# Shaping a minibinder against fibroblast growth factor 7

The target is fibroblast growth factor 7 isoform X2 from Galeoidea, possibly a single domain of it: MDFFHPQLVFNKKKTGSVSFACNDMTPDQLAGSVNCSSSPERHTRSYDYMEGGDVRIRKLFCRTQFYLRIDKKGKIKGTDNPSCNYCILEIRTVSVGVVAIRGVESDYFLAMNKSGKLYSKRNCNEDCNFRELIEENNYNTYSSAKWTHNGQKMFVALNQKGMTIRGKRTKKESKSSHFLPMAVS

The starting binder has 68 residues: QPLADRPLTPEEQARFERLRGRPFSEQMRGFLRHEDEAVEQGFSSREAFQIAMRLLQALSDAARAAAQ

A model of the two together, with the target as the first chain:
Amino acid sequence: MDFFHPQLVFNKKKTGSVSFACNDMTPDQLAGSVNCSSSPERHTRSYDYMEGGDVRIRKLFCRTQFYLRIDKKGKIKGTDNPSCNYCILEIRTVSVGVVAIRGVESDYFLAMNKSGKLYSKRNCNEDCNFRELIEENNYNTYSSAKWTHNGQKMFVALNQKGMTIRGKRTKKESKSSHFLPMAVS
Amino acid sequence: QPLADRPLTPEEQARFERLRGRPFSEQMRGFLRHEDEAVEQGFSSREAFQIAMRLLQALSDAARAAAQ
Repeated sequence: MDFFHPQLVFNKKKTGSVSFACNDMTPDQLAGSVNCSSSPERHTRSYDYMEGGDVRIRKLFCRTQFYLRIDKKGKIKGTDNPSCNYCILEIRTVSVGVVAIRGVESDYFLAMNKSGKLYSKRNCNEDCNFRELIEENNYNTYSSAKWTHNGQKMFVALNQKGMTIRGKRTKKESKSSHFLPMAVS
Repeated sequence: QPLADRPLTPEEQARFERLRGRPFSEQMRGFLRHEDEAVEQGFSSREAFQIAMRLLQALSDAARAAAQ
């Protein structure tokens, strides 16, 4: 029985005058505190990943009622199981408004290629950079920071069956592109 | 009075009673439905989120109290 509610911490901090803890800090305020001093196991990866902003551990709940999941084989899909450990994501700011998303358990980074296909990588490259934006409806969207299609942003999205949608077929206004970050306990 | 802090309406109270103690997935489905209903009633998307979040906050508070 899952009596635990990931929302408990998030809901308490989002009312009225309280800003999102991780999203409120400027890159300058976070650069020294989040940088490589916190872990000797920092991989030998992208320097934009290491120039540091805040780091948040979250589940990403899509309005289609699926959690974004990156499994041990690097497969990306949604799950309706809130207790799945492959839904625990590290969301790290790599520059102003841009994040990298890593499955904590799987150790894969979420990536999107030029054609808009979501895939995963062990080491960051520019395909792993996503623009994180809080939309007017209070949901987050994540779009490729590198790639567009016909001048249009391509979003991380999960359909009504919990499957990924090619970025070329995504829209900012669609529920499939809307995510609510939730605390992991 | 902010939308997130207001007392629950009678309809919301009934929804709260149906959802308290239920699995999180059912509570989130109720949250999403309540949000959609608020939009249909003419609230903005921002207001609808806050209205539905008030219900989810009440459910969260009840779960926390029951765990003590």

The binder meets the target with helices 2 and 3. On helix 2, Met28 and Leu32 cover a patch around target Phe61, while Glu35 and Asp36 form salt bridges with target Arg63. On helix 3, Phe49 rests against target Asn138, Tyr139 and Leu180.

All structures and binding effects here are computed predictions, not experimental findings. Each design is built from and compared with the working design, the best so far, which is initially the starting binder.

## The contact faces of helices 2 and 3

Together, the Leu32Asp and Phe49Leu substitutions are predicted to reduce affinity sharply. Binder Leu32 originally lies against target Phe61, Arg63 and Gln65, and the variant cannot be placed reliably. Burying a charge at 32 or losing the ring at 49 could each be costly, but this design cannot separate them.

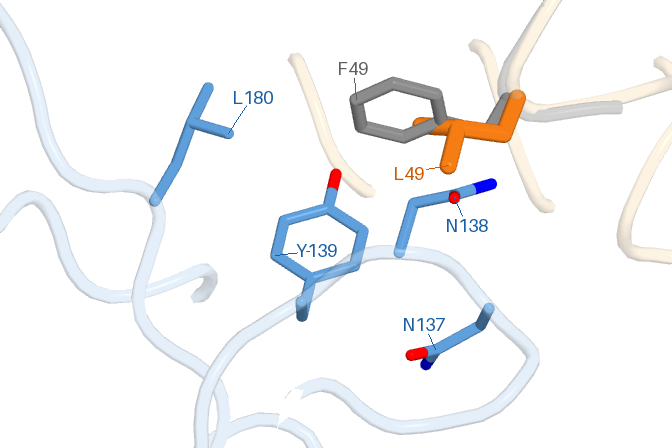
Phe49Leu is overlaid on the earlier pose near target Asn138, Tyr139 and Leu180, with the old side chain gray, the new one orange and target residues blue. Throughout, dashed lines are the polar contacts of just the one model drawn; the text goes by what most predictions agree on, which may be fewer bonds.

The Arg46Met variant's affinity is estimated to be close to that of the working design. Although the pose shifts, both side chains only graze target Glu136, Asn137 and Asn138, suggesting that this helix 3 charge contributes little. The substitution is not kept.

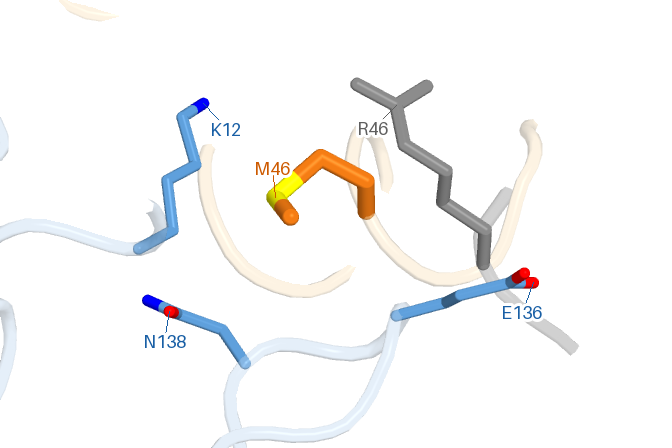
Arg46Met is shown near target Lys12, Glu136 and Asn138.

The binder bearing Glu35Asp is predicted to engage the target less tightly than the working design does. Aspartate retains the salt bridge to target Arg63 and the hydrogen bond to target Tyr139, but loses glutamate's packing against that tyrosine. Binder Leu32 reaches the tyrosine in the shifted pose, apparently without compensating. Glutamate's extra methylene therefore seems to matter.

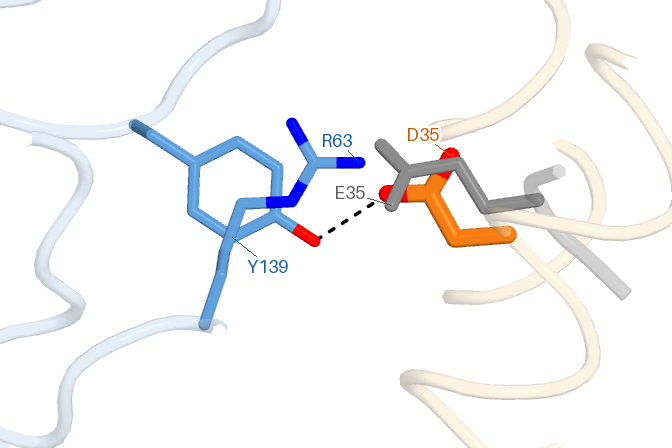
Glu35Asp is shown with target Arg63 and Tyr139.

Against the target, the variant with Phe31Trp and Arg64Phe is expected to perform far worse than the working design. Beforehand, binder Phe31 only brushes target Tyr139, and binder Arg64, late in helix 3, has no lasting contact. Afterward, no dependable pose emerges. Tryptophan might crowd the helix 2 face, but neither substitution can be singled out.

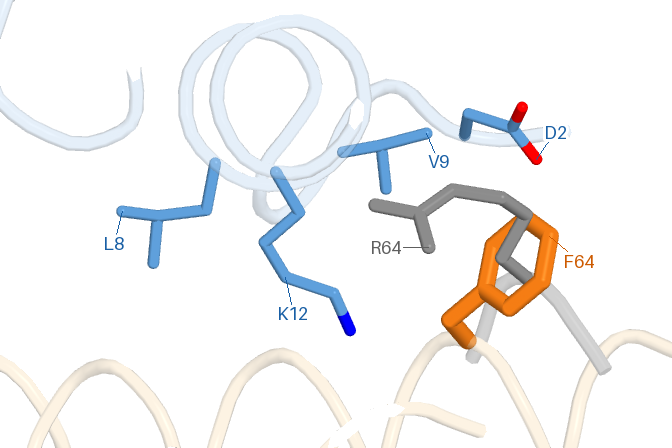
Arg64Phe is shown with target Asp2, Leu8, Val9 and Lys12.

The Ser60Ala substitution is predicted to be roughly neutral for affinity and is not kept. This helix 3 serine has no stable target partner, and alanine only skims target His5 and Pro6. Binder Asp36 also loses its salt bridge to target Arg63, which suggests that this pairing is dispensable.

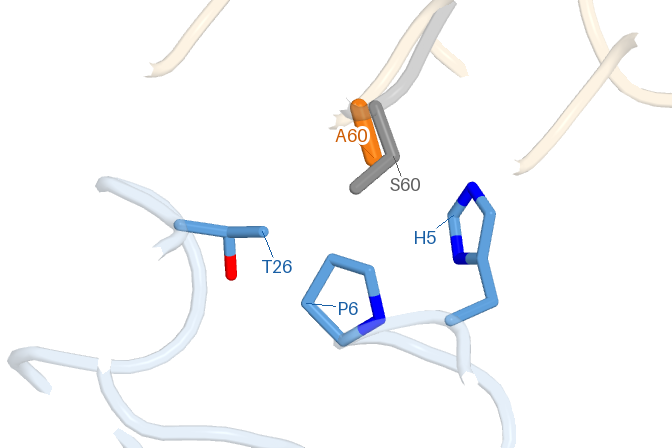
Ser60Ala is shown near target His5, Pro6 and Thr26, with the old binder overlaid on the new pose.

## The middle of helix 2

The Met28His variant's affinity is estimated to be far lower than that of the working design. Methionine nestles against target Phe61 and Met182, whereas histidine leaves the binder without a credible placement. A rigid, polar ring probably suits this greasy patch poorly compared with a flexible, nonpolar chain.

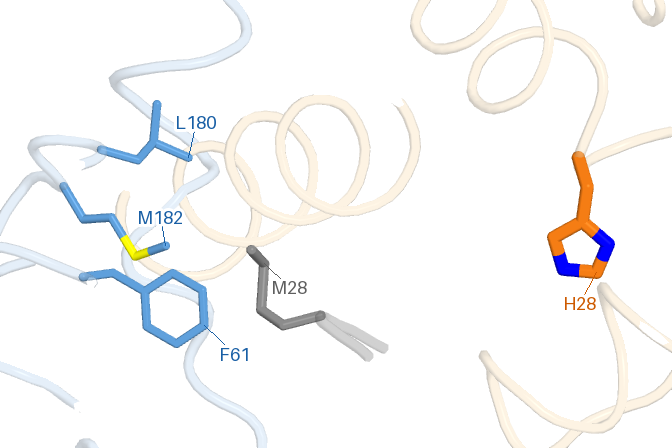
Met28His is overlaid on the earlier pose beside target Phe61, Leu180 and Met182.

The binder bearing Arg29Ala is predicted to engage the target more tightly, and it becomes the working design. Arginine leans against target Gln65, which alanine hardly reaches, and the pose shifts. Reduced contact does not itself explain the gain, though removing a long, charged side chain may let the helix settle better.

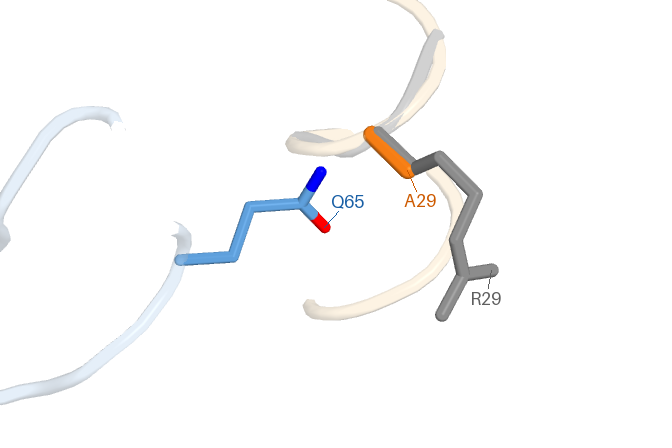
Arg29Ala is shown beside target Gln65, with the old binder overlaid on the new pose.

The Gln27Leu variant is expected to perform far worse than this new working design. Glutamine makes no persistent target contact, while leucine grazes target Pro27 in a different binding pose. These contacts leave the loss unexplained, but an added hydrophobic side chain might favor a poorer orientation.

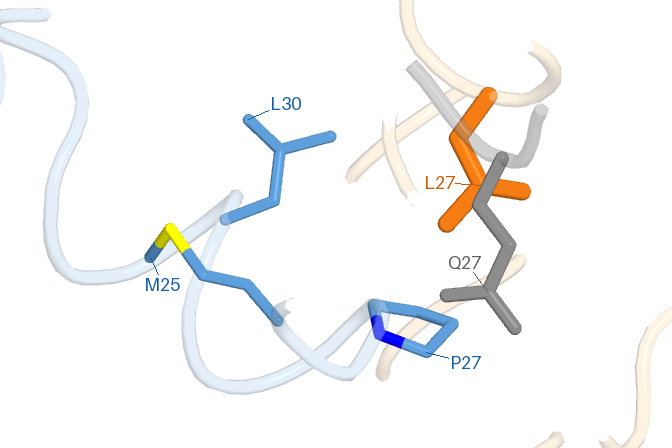
Gln27Leu is shown near target Met25, Pro27 and Leu30, with the old binder overlaid on the new pose.

## Around target Tyr139 and along helix 3

The paired Glu35Lys and Gln57Arg substitutions greatly reduce predicted affinity. The variant has no reliable pose. Lysine puts a positive charge where glutamate pairs with target Arg63, so repulsion is plausible. Binder Gln57 has no regular target partner, but its replacement may also contribute.

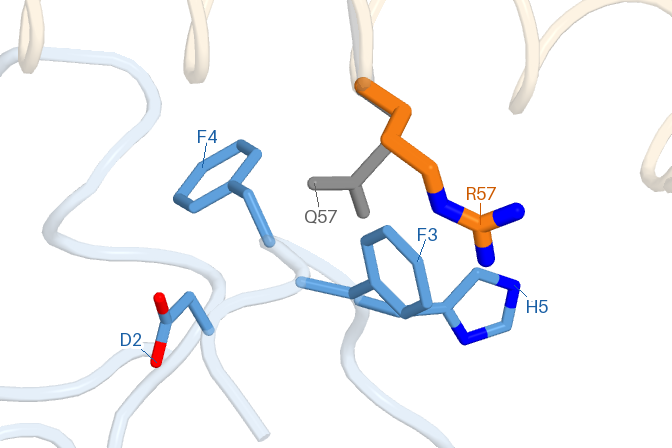
Gln57Arg is overlaid on the earlier pose near target Asp2, Phe3, Phe4 and His5.

With Phe49Ile and Arg64Phe, affinity is estimated to be far below that of the working design. The binder gives up the ring that meets target Asn138, Tyr139 and Leu180, along with an arginine that brushes target Asp2, and its placement becomes uncertain. Branched isoleucine may fit the ring's site poorly, although neither change is tested alone.

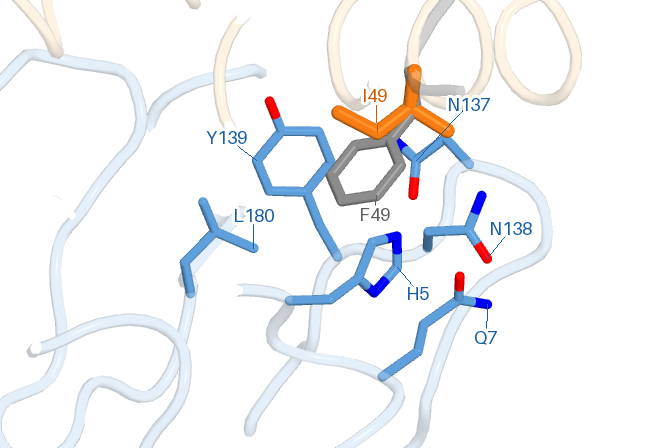
Phe49Ile is overlaid on the earlier pose beside target Asn138, Tyr139 and Leu180.

The binder bearing Phe49Tyr is predicted to engage the target much less tightly than the working design does. Tyrosine still lies against target Asn138 and Tyr139, but the pose shifts and packing with target Leu180 disappears. The only addition is a hydroxyl, so this site appears to need an unadorned, nonpolar ring.

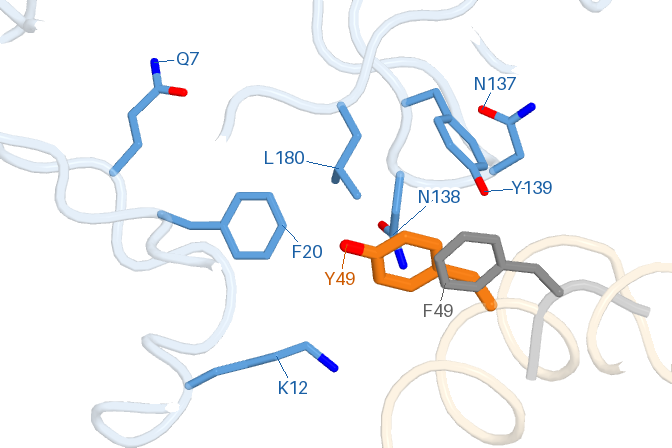
Phe49Tyr is shown with target Asn138, Tyr139 and Leu180.

The variant with Met53Lys and Arg64Trp is expected to perform worse than the working design. Binder position 53 trades packing against target His5 for target Phe10, and the faint contact at 64 moves from target Asp2 to His5. The shifted pose also costs binder Leu32 its packing against target Arg63, a possible reason for the decline that either substitution could cause.

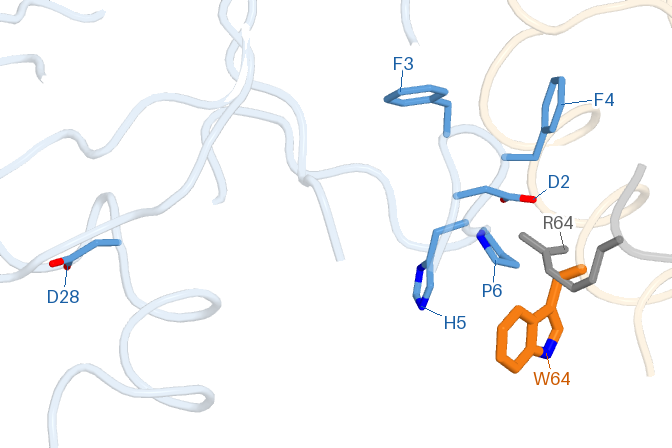
Arg64Trp is shown near target Asp2, Phe4 and His5.

The Gln57Pro substitution is predicted to reduce affinity severely. Neither residue holds a steady contact with the target, yet the binder adopts another pose. Proline lacks the backbone hydrogen-bond donor that a helix uses, so it probably distorts helix 3.

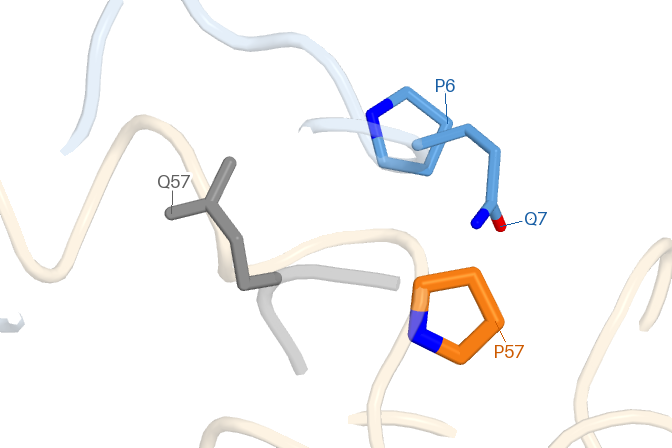
Gln57Pro is shown near target Pro6 and Gln7, with the old binder overlaid on the new pose.

## The interface rim and its polar contacts

With Arg46His and Ala63Leu, estimated affinity stays close to that of the working design, and neither is kept. In a shifted pose, histidine replaces arginine's glancing contacts with hydrogen bonds to target Asn138 and the backbone of target Glu136. Binder position 63 has no steady contact either way. New hydrogen bonds need not help, perhaps because they replace bonds to water.

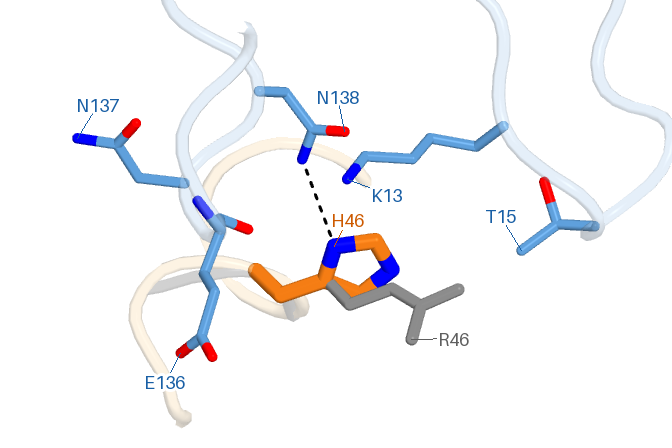
Arg46His is shown beside target Glu136, Asn137 and Asn138, with the old binder overlaid on the new pose.

The binder bearing Ala29Val and Met53Ala is predicted to engage the target far less tightly than the working design does. Beforehand, binder Ala29 skims target Gln65 and binder Met53 rests on target His5, but the variant has no trustworthy pose. Valine is less suited to helices than alanine, and shortening methionine removes packing surface, so either could be responsible.

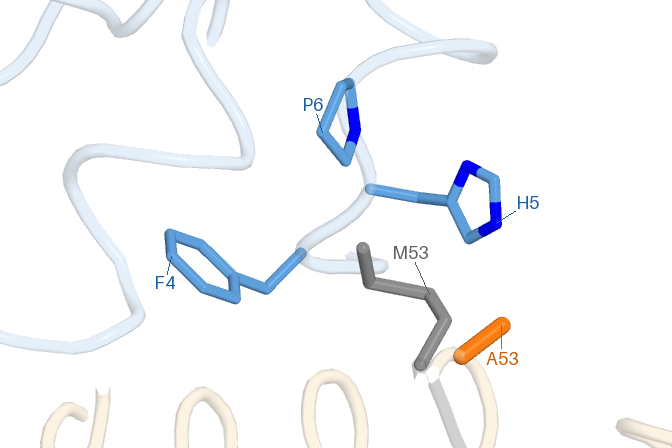
Met53Ala is overlaid on the earlier pose near target Phe4, His5 and Pro6.

The variant with Phe24Lys and Arg46Asp is expected to perform better than the working design, and both substitutions are carried forward. Binder position 24, early in helix 2, moves from packing against target Met182 to target Pro82. Binder Asp46 hydrogen-bonds to target Asn138, which arginine only grazes, and the shifted pose brings binder Met53 onto target Leu180. Since histidine at 46 also bonds to that asparagine without a gain, the benefit may lie in the overall reseating. Neither substitution can take sole credit.

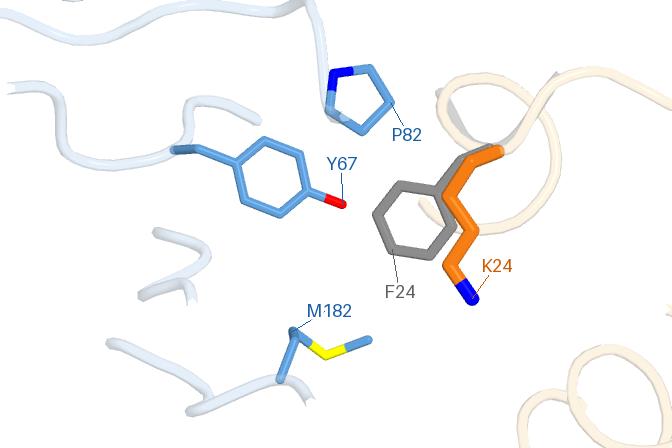
Phe24Lys is shown with target Tyr67, Pro82 and Met182, with the old binder overlaid on the new pose.

The Glu35Tyr substitution causes a large drop in predicted affinity. Glutamate engages both target Arg63 and Tyr139, whereas the variant cannot be positioned with confidence. A bulky, neutral ring cannot supply the salt bridge, which probably accounts for part of the loss.

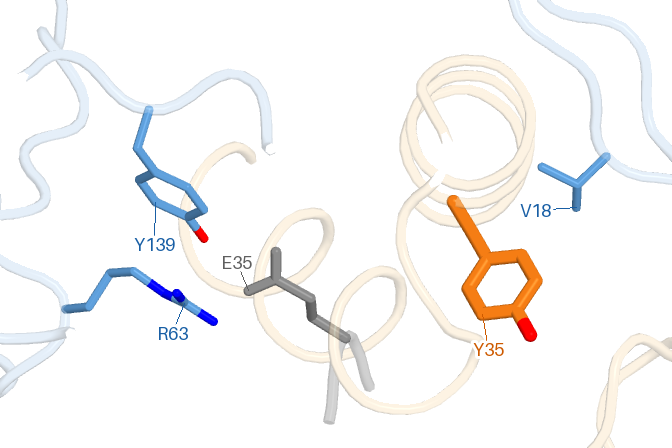
Glu35Tyr is overlaid on the earlier pose near target Val18, Arg63 and Tyr139.

## The whole interface

The best design carries Phe24Lys, Arg29Ala and Arg46Asp: QPLADRPLTPEEQARFERLRGRPKSEQMAGFLRHEDEAVEQGFSSDEAFQIAMRLLQALSDAARAAAQ

It is predicted to perform far better than the starting binder, and its interface is modelled with confidence.

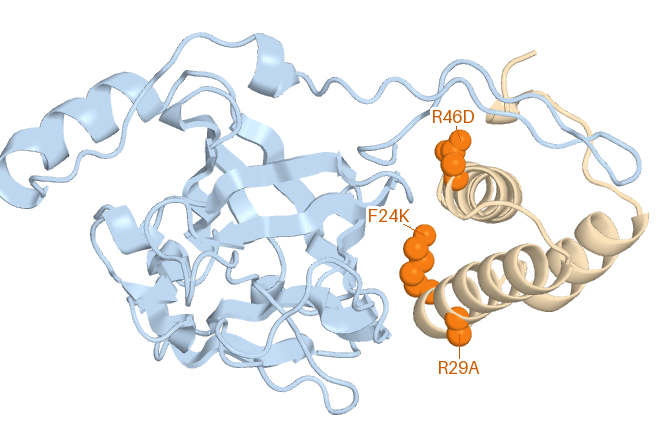
The final complex shows the target in pale blue and the binder in pale orange, with side chains that differ from the start as orange spheres.

The predictions favor a binder that preserves a nonpolar center. It has a flexible methionine at 28 against target Phe61 and Met182, and phenylalanine at 49 against target Asn138, Tyr139 and Leu180. Binder Phe31, Leu32 and Met53 add packing, although none is tested alone. Position 35 is best served by glutamate, which has both the charge to pair with target Arg63 and the length to lie against target Tyr139.

At the rim, the predictions favor a small alanine at 29, and lysine at 24 combined with aspartate at 46. Binder Asp36 pairs with target Lys175, and binder Ser45 rests against target Asn137. The changes to avoid, by these predictions, are a polar ring at 28, an added hydroxyl at 49, and a shorter or nonacidic side chain at 35. Leucine at 27 and proline at 57 are also disfavored, even though the glutamines they replace make no steady contact with the target.